Mutating a nanobody against S-adenosylmethionine decarboxylase proenzyme

A glutamate on a short helical turn, with a tryptophan and a histidine close by, marks this site on S-adenosylmethionine decarboxylase proenzyme, the precursor of an enzyme of polyamine synthesis. Every structure and outcome described here is computed, and none has been confirmed by experiment.

Target sequence: MGIHIIAEFLGVSPEKISKVEKLREILDRVVAKSNLHVISSSFHQFEPYGVSAVYLLSESHLSIHTWPEHSYAALDIFTCGKNGPAFKAFKLLVEELQPKTVKKKVIRREFLERKSGN

Starting nanobody sequence: QVQLQESGGGLVQPGGSLRLSCAASGFTFNEGSMSWVRQAPGEGREWVSSIMLREGIAYYADSVKGRFTIARDNVKNTLYLLMDSLKSDDTAVYYCAKPGPEPGRRGTFAYWGQGTQVTVSS

Co-folded model of the target and the binder:
Amino acid sequence: MGIHIIAEFLGVSPEKISKVEKLREILDRVVAKSNLHVISSSFHQFEPYGVSAVYLLSESHLSIHTWPEHSYAALDIFTCGKNGPAFKAFKLLVEELQPKTVKKKVIRREFLERKSGN
Amino acid sequence: QVQLQESGGGLVQPGGSLRLSCAASGFTFNEGSMSWVRQAPGEGREWVSSIMLREGIAYYADSVKGRFTIARDNVKNTLYLLMDSLKSDDTAVYYCAKPGPEPGRRGTFAYWGQGTQVTVSS
Repeated sequence: MGIHIIAEFLGVSPEKISKVEKLREILDRVVAKSNLHVISSSFHQFEPYGVSAVYLLSESHLSIHTWPEHSYAALDIFTCGKNGPAFKAFKLLVEELQPKTVKKKVIRREFLERKSGN
Repeated sequence: QVQLQESGGGLVQPGGSLRLSCAASGFTFNEGSMSWVRQAPGEGREWVSSIMLREGIAYYADSVKGRFTIARDNVKNTLYLLMDSLKSDDTAVYYCAKPGPEPGRRGTFAYWGQGTQVTVSS
């Protein structure tokens, strides 16, 4: 079972989300503190501002797309496990980016048929 | 039609103050965000400050924190930038800018004023 968190961060400081250098520092801290294992990452710097970032994880992925001109970021975190690192990574992202408003949806993903409850 | 017009620029000595104004029309001034962006001669555009128009939440680049204040007057549809403790590095054309209605185009403002020159010299 996997946990997929899709979220909108409204009211994020443009300075934190404008440039790859700053956002990479933030995301590296988040994945490290969440005990996520990073296989690779890719970052794209939009000109003059804005970042798209994707981390390929052994547990799946983490992505964020920013629109500094709207003080806005869209993120997607998918990890394996019932109480997996997705919730921890999400909490840490809220702490780092300090959005005024968060819109969040949590999706539970199952590939195999269930064999027991709990 | 969205229109933005800056005013209030001028020549000041280091340590001086200026207040820039941006008269705005053609949109609902109490939604979304607006920004001040500056451009020094021969350089790219630099984001200075933004404000969320409804909430009044303000953000500043590190280079201006503690010296500049962004404000808005939703009744007069006017954005302000109060600049204190001006330095020579603040010399630039200052623009007010507004993003488009949707977050489809990254890192761009859809609407710009004509700009107002701020010159800080001894």

Numbering runs sequentially along each chain rather than by an antibody scheme. The glutamate is target E69, approached at the start by the binder's CDR1 and CDR3 loops. CDR2 lies along the target's G11 to P14 stretch, while framework W47 meets target P14, E15 and Y49.

Round 1. With Y59->F in CDR2, predicted affinity is higher than for the starting design. The tyrosine rests on target V12, S13 and P14 and hydrogen-bonds to the backbone of G11. Phenylalanine gives up that bond and lies against all four residues, suggesting that the ring matters more than its hydroxyl. This variant becomes the running best.

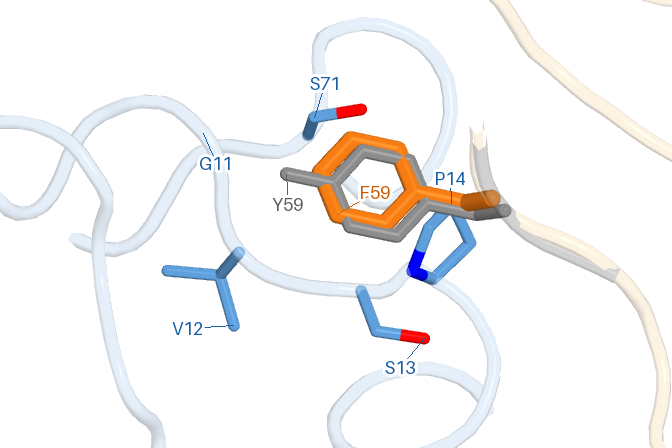
Y59->F beside target G11, V12, S13, P14 and S71, with the old side chain gray, the new one orange and target residues blue. Dashes in these pictures mark polar contacts in a single prediction; the discussion ignores those that don't recur across predictions.

Round 2. F59->Y + R105->Y makes predicted affinity much lower. In the running best, F59 covers target G11 to P14, and CDR3's R105 only grazes target E69. The variant cannot be placed reliably, so there are no new contacts to interpret. Since the start accommodates Y59, suspicion falls on Y105 or the combination. Neither is kept.

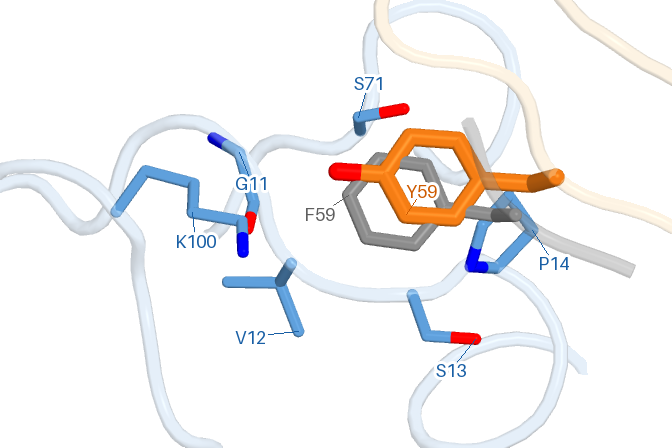
F59->Y with target G11, V12, S13, P14, S71 and K100.

Round 3. For F59->Y + R106->H, predicted affinity is lower. Y59 regains its bond to target G11. In CDR3, histidine stays against target F46 and W67 and adds H65, but trades arginine's bonds to S52 and the V51 backbone for one to the T66 backbone. Binder G104 and T108 gain backbone bonds to target W67 and E69. Undoing round 1 could account for the decline, leaving histidine's share unclear, and the pair is dropped.

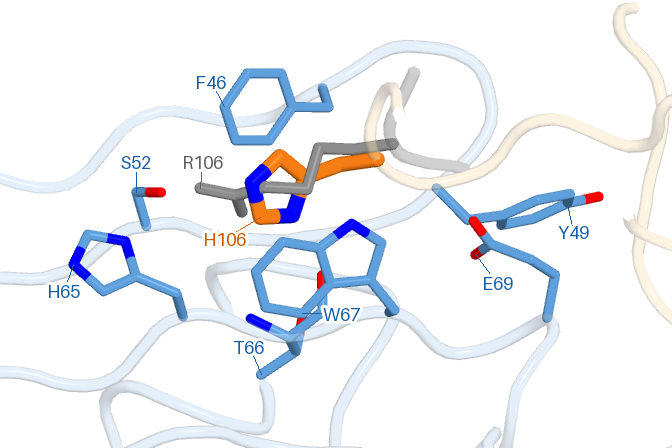
R106->H among target F46, Y49, S52, H65, T66, W67 and E69.

Round 4. M52->F + G104->R lowers predicted affinity. In CDR2, phenylalanine keeps methionine's contact with target G11 and reaches S71, while binder F59 picks up target K100. In CDR3, glycine's faint touch on target W67 gives way to an arginine with no lasting partner. Added bulk or lost glycine flexibility may be the cost, but the two cannot be separated. The running best stands.

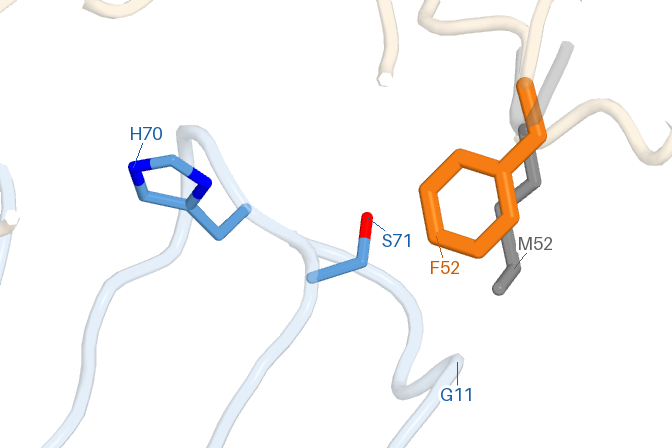
M52->F near target G11, H70 and S71.

Round 5. After P99->Y + R105->L, both in CDR3, predicted affinity is lower. Proline sits against target E69 and H70, whereas tyrosine meets Y49 and E69; leucine loses arginine's slight contact with E69. The whole binder shifts. Its S33 and S50 now meet target Y49, and its W47 moves from target P14 to P48. Bonds from binder S33 to target E69 and binder R45 to target Y49 disappear, perhaps outweighing the gains. Both mutations are discarded.

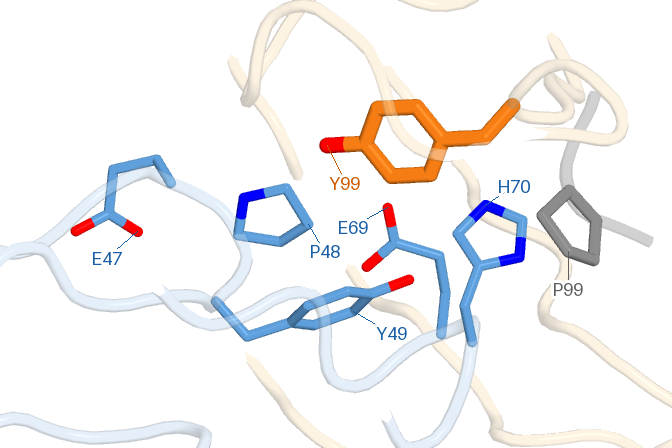
P99->Y with target E47, P48, Y49, E69 and H70.

Round 6. R106->P gives higher predicted affinity. Proline forfeits arginine's hydrogen bonds to target V51 and S52 yet still lies against F46 and W67, and the backbones of binder G104 and T108 gain bonds to target W67 and E69. Proline's ring suits aromatic surfaces and may also steady the loop. It joins F59 in the running best.

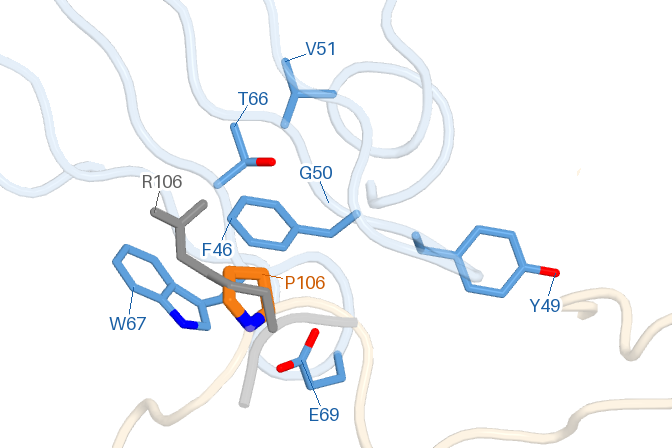
R106->P among target F46, Y49, G50, V51, T66, W67 and E69.

Round 7. With P103->L + T108->V in CDR3, predicted affinity is higher. Leucine retains proline's contacts with target W67 and Y72 and extends to H70. Valine loses threonine's backbone bond to target E69 and merely brushes it. Fuller coverage of the aromatic patch is a plausible reason, although neither mutation is tested alone. Both are carried forward.

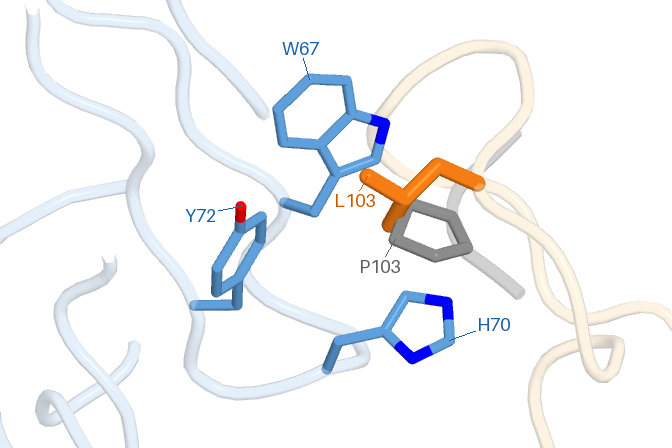
P103->L beside target W67, H70 and Y72.

Round 8. S33->E in CDR1 leaves predicted affinity much lower. Serine's hydrogen bond to the target E69 backbone is replaced by contact with H70 and a bond to S71. Glutamate normally cannot donate a hydrogen bond as serine does, and it brings bulk and negative charge near E69, any of which could hurt. S33 stays.

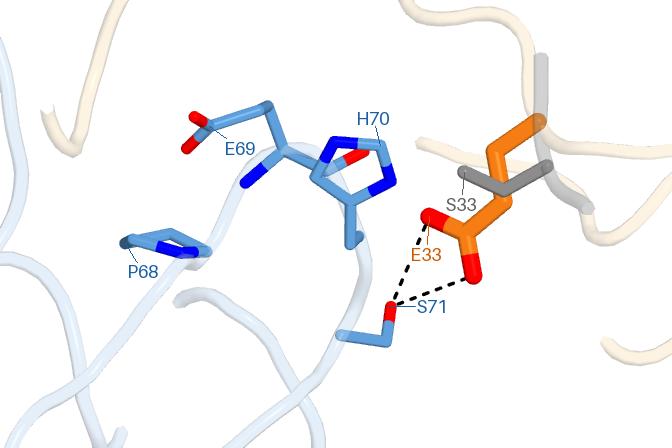
S33->E near target P68, E69, H70 and S71.

Round 9. For S50->R in CDR2, predicted affinity is far lower. The serine hardly reaches target P14, while arginine leans on target E69 and bonds to S71 and the backbones of P68 and E69. These added contacts do not explain the loss; burying a large charged group may cost more than they repay. Serine is retained.

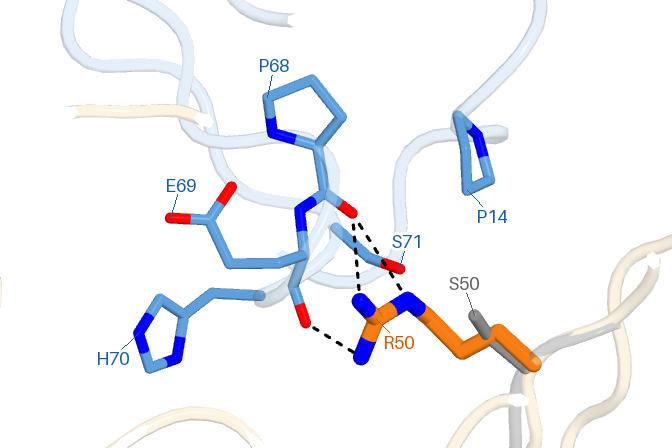
S50->R with target P14, P68, E69, H70 and S71.

Round 10. F59->Y leaves predicted affinity about unchanged. Both rings cover target G11 to P14, and tyrosine adds the bond to the G11 backbone. Phenylalanine's advantage in round 1 therefore seems to depend on the rest of the binder. The running best keeps F59.

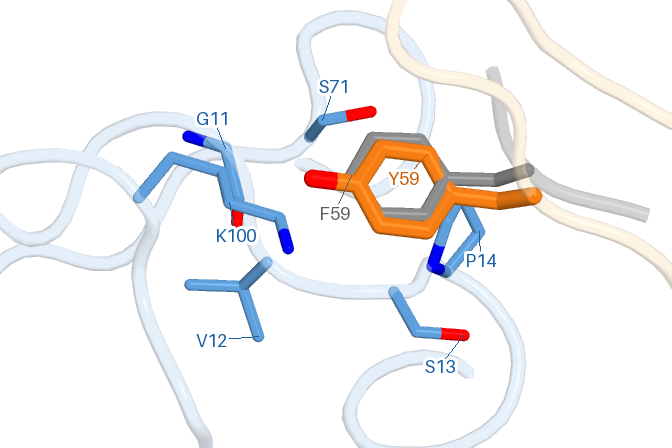
F59->Y alongside target G11, V12, S13, P14, S71 and K100.

Round 11. With L103->I, predicted affinity is essentially the same. Isoleucine touches target W67, H70 and Y72 just as leucine does, so this patch appears to accept either branching pattern. L103 remains.

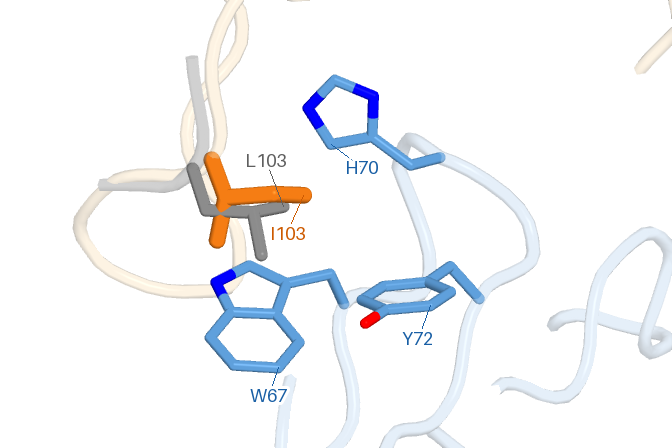
L103->I beside target W67, H70 and Y72.

Round 12. P106->L + F109->D in CDR3 sends predicted affinity much lower. Position 106 leaves target F46 and W67 for P48, Y49 and E69, and aspartate loses phenylalanine's contact with E69. Binder residues 103 to 105 form new bonds to target W67, H70 and T66, but backbone bonds from binder W47 and G107 to target Y49 vanish, as does that from G104 to target W67. A rearranged loop and repulsion from E69 could both contribute. Neither mutation is kept.

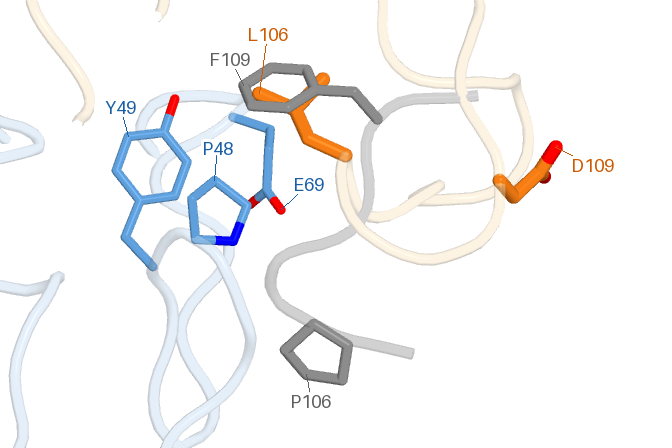
P106->L + F109->D with target P48, Y49 and E69, the old binder laid onto the new pose.

Round 13. After S33->Y + V108->A, predicted affinity is far lower. Tyrosine abandons serine's bond to target E69, instead bonding to the H70 backbone and resting on H70 and S71. Alanine forms a backbone bond to target E69, which valine only skims. Round 8 makes position 33 the likelier cause, without proving it, and the running best holds.

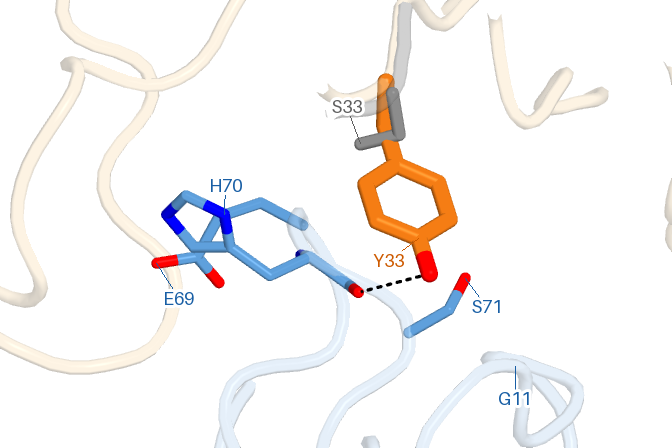
S33->Y near target G11, E69, H70 and S71.

Round 14. V108->R produces no clear change in predicted affinity. Like valine, arginine only grazes target E69, and no salt bridge appears despite their opposite charges. This side chain seems peripheral, and V108 stays.

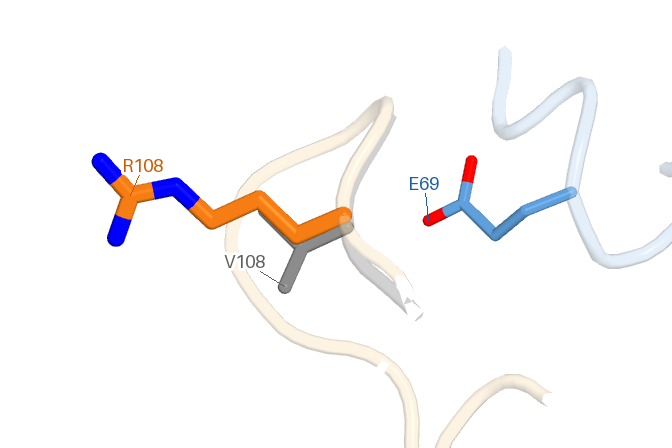
V108->R beside target E69.

Round 15. With R105->I, predicted affinity holds roughly level. In the running best, arginine now lies against target F46, and isoleucine does likewise, which suggests that the contact needs no charge. R105 is retained.

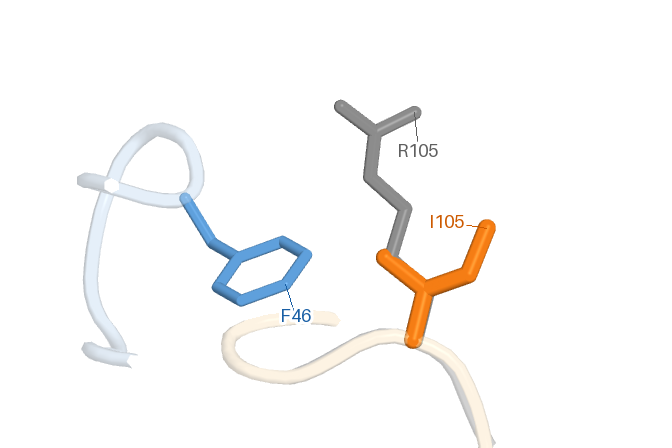
R105->I beside target F46.

Round 16. S33->Q + F109->R yields lower predicted affinity. Glutamine keeps a bond to the target E69 backbone, adds bonds to the P68 backbone and S71, and touches H70. Arginine loses phenylalanine's hold on target E69. Binder M52 also parts from target G11, and binder P106 from target F46 and W67. The lost packing may outweigh the new bonds, though either mutation could be responsible. Both are dropped.

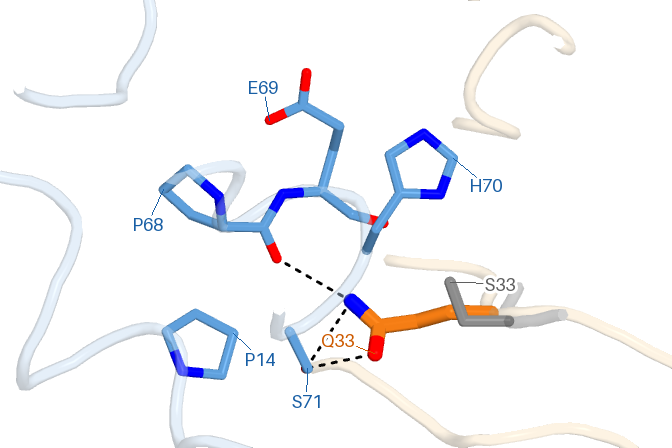
S33->Q among target P14, P68, E69, H70 and S71.

The overall best is the design from round 7, carrying Y59->F + P103->L + R106->P + T108->V. Its predicted affinity is much higher than that of the start, and its interface is modelled with moderate confidence.

Final sequence: QVQLQESGGGLVQPGGSLRLSCAASGFTFNEGSMSWVRQAPGEGREWVSSIMLREGIAFYADSVKGRFTIARDNVKNTLYLLMDSLKSDDTAVYYCAKPGPELGRPGVFAYWGQGTQVTVSS

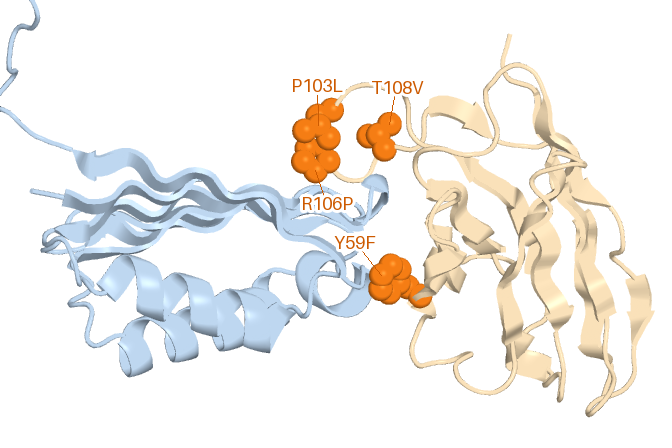
The final complex, with the target pale blue, the binder pale orange and side chains that differ from the start as orange spheres.

Against this target, the predictions favor nonpolar CDR3 side chains on the aromatic surface: proline at 106 against target F46 and W67, and leucine or isoleucine at 103 against W67, H70 and Y72. They also favor an aromatic ring at 59 over target G11 to P14, with the hydroxyl optional in the final design. Around target E69, the preferred arrangement keeps binder S33 for its backbone partner and P99 and F109 for packing, while binder W47 and G107 hold target Y49 through backbone bonds. Positions 105 and 108 each tolerate arginine or a branched nonpolar residue. The predictions argue against large or charged replacements for the serines at 33 and 50, and against mutations that gain hydrogen bonds while displacing the established packing.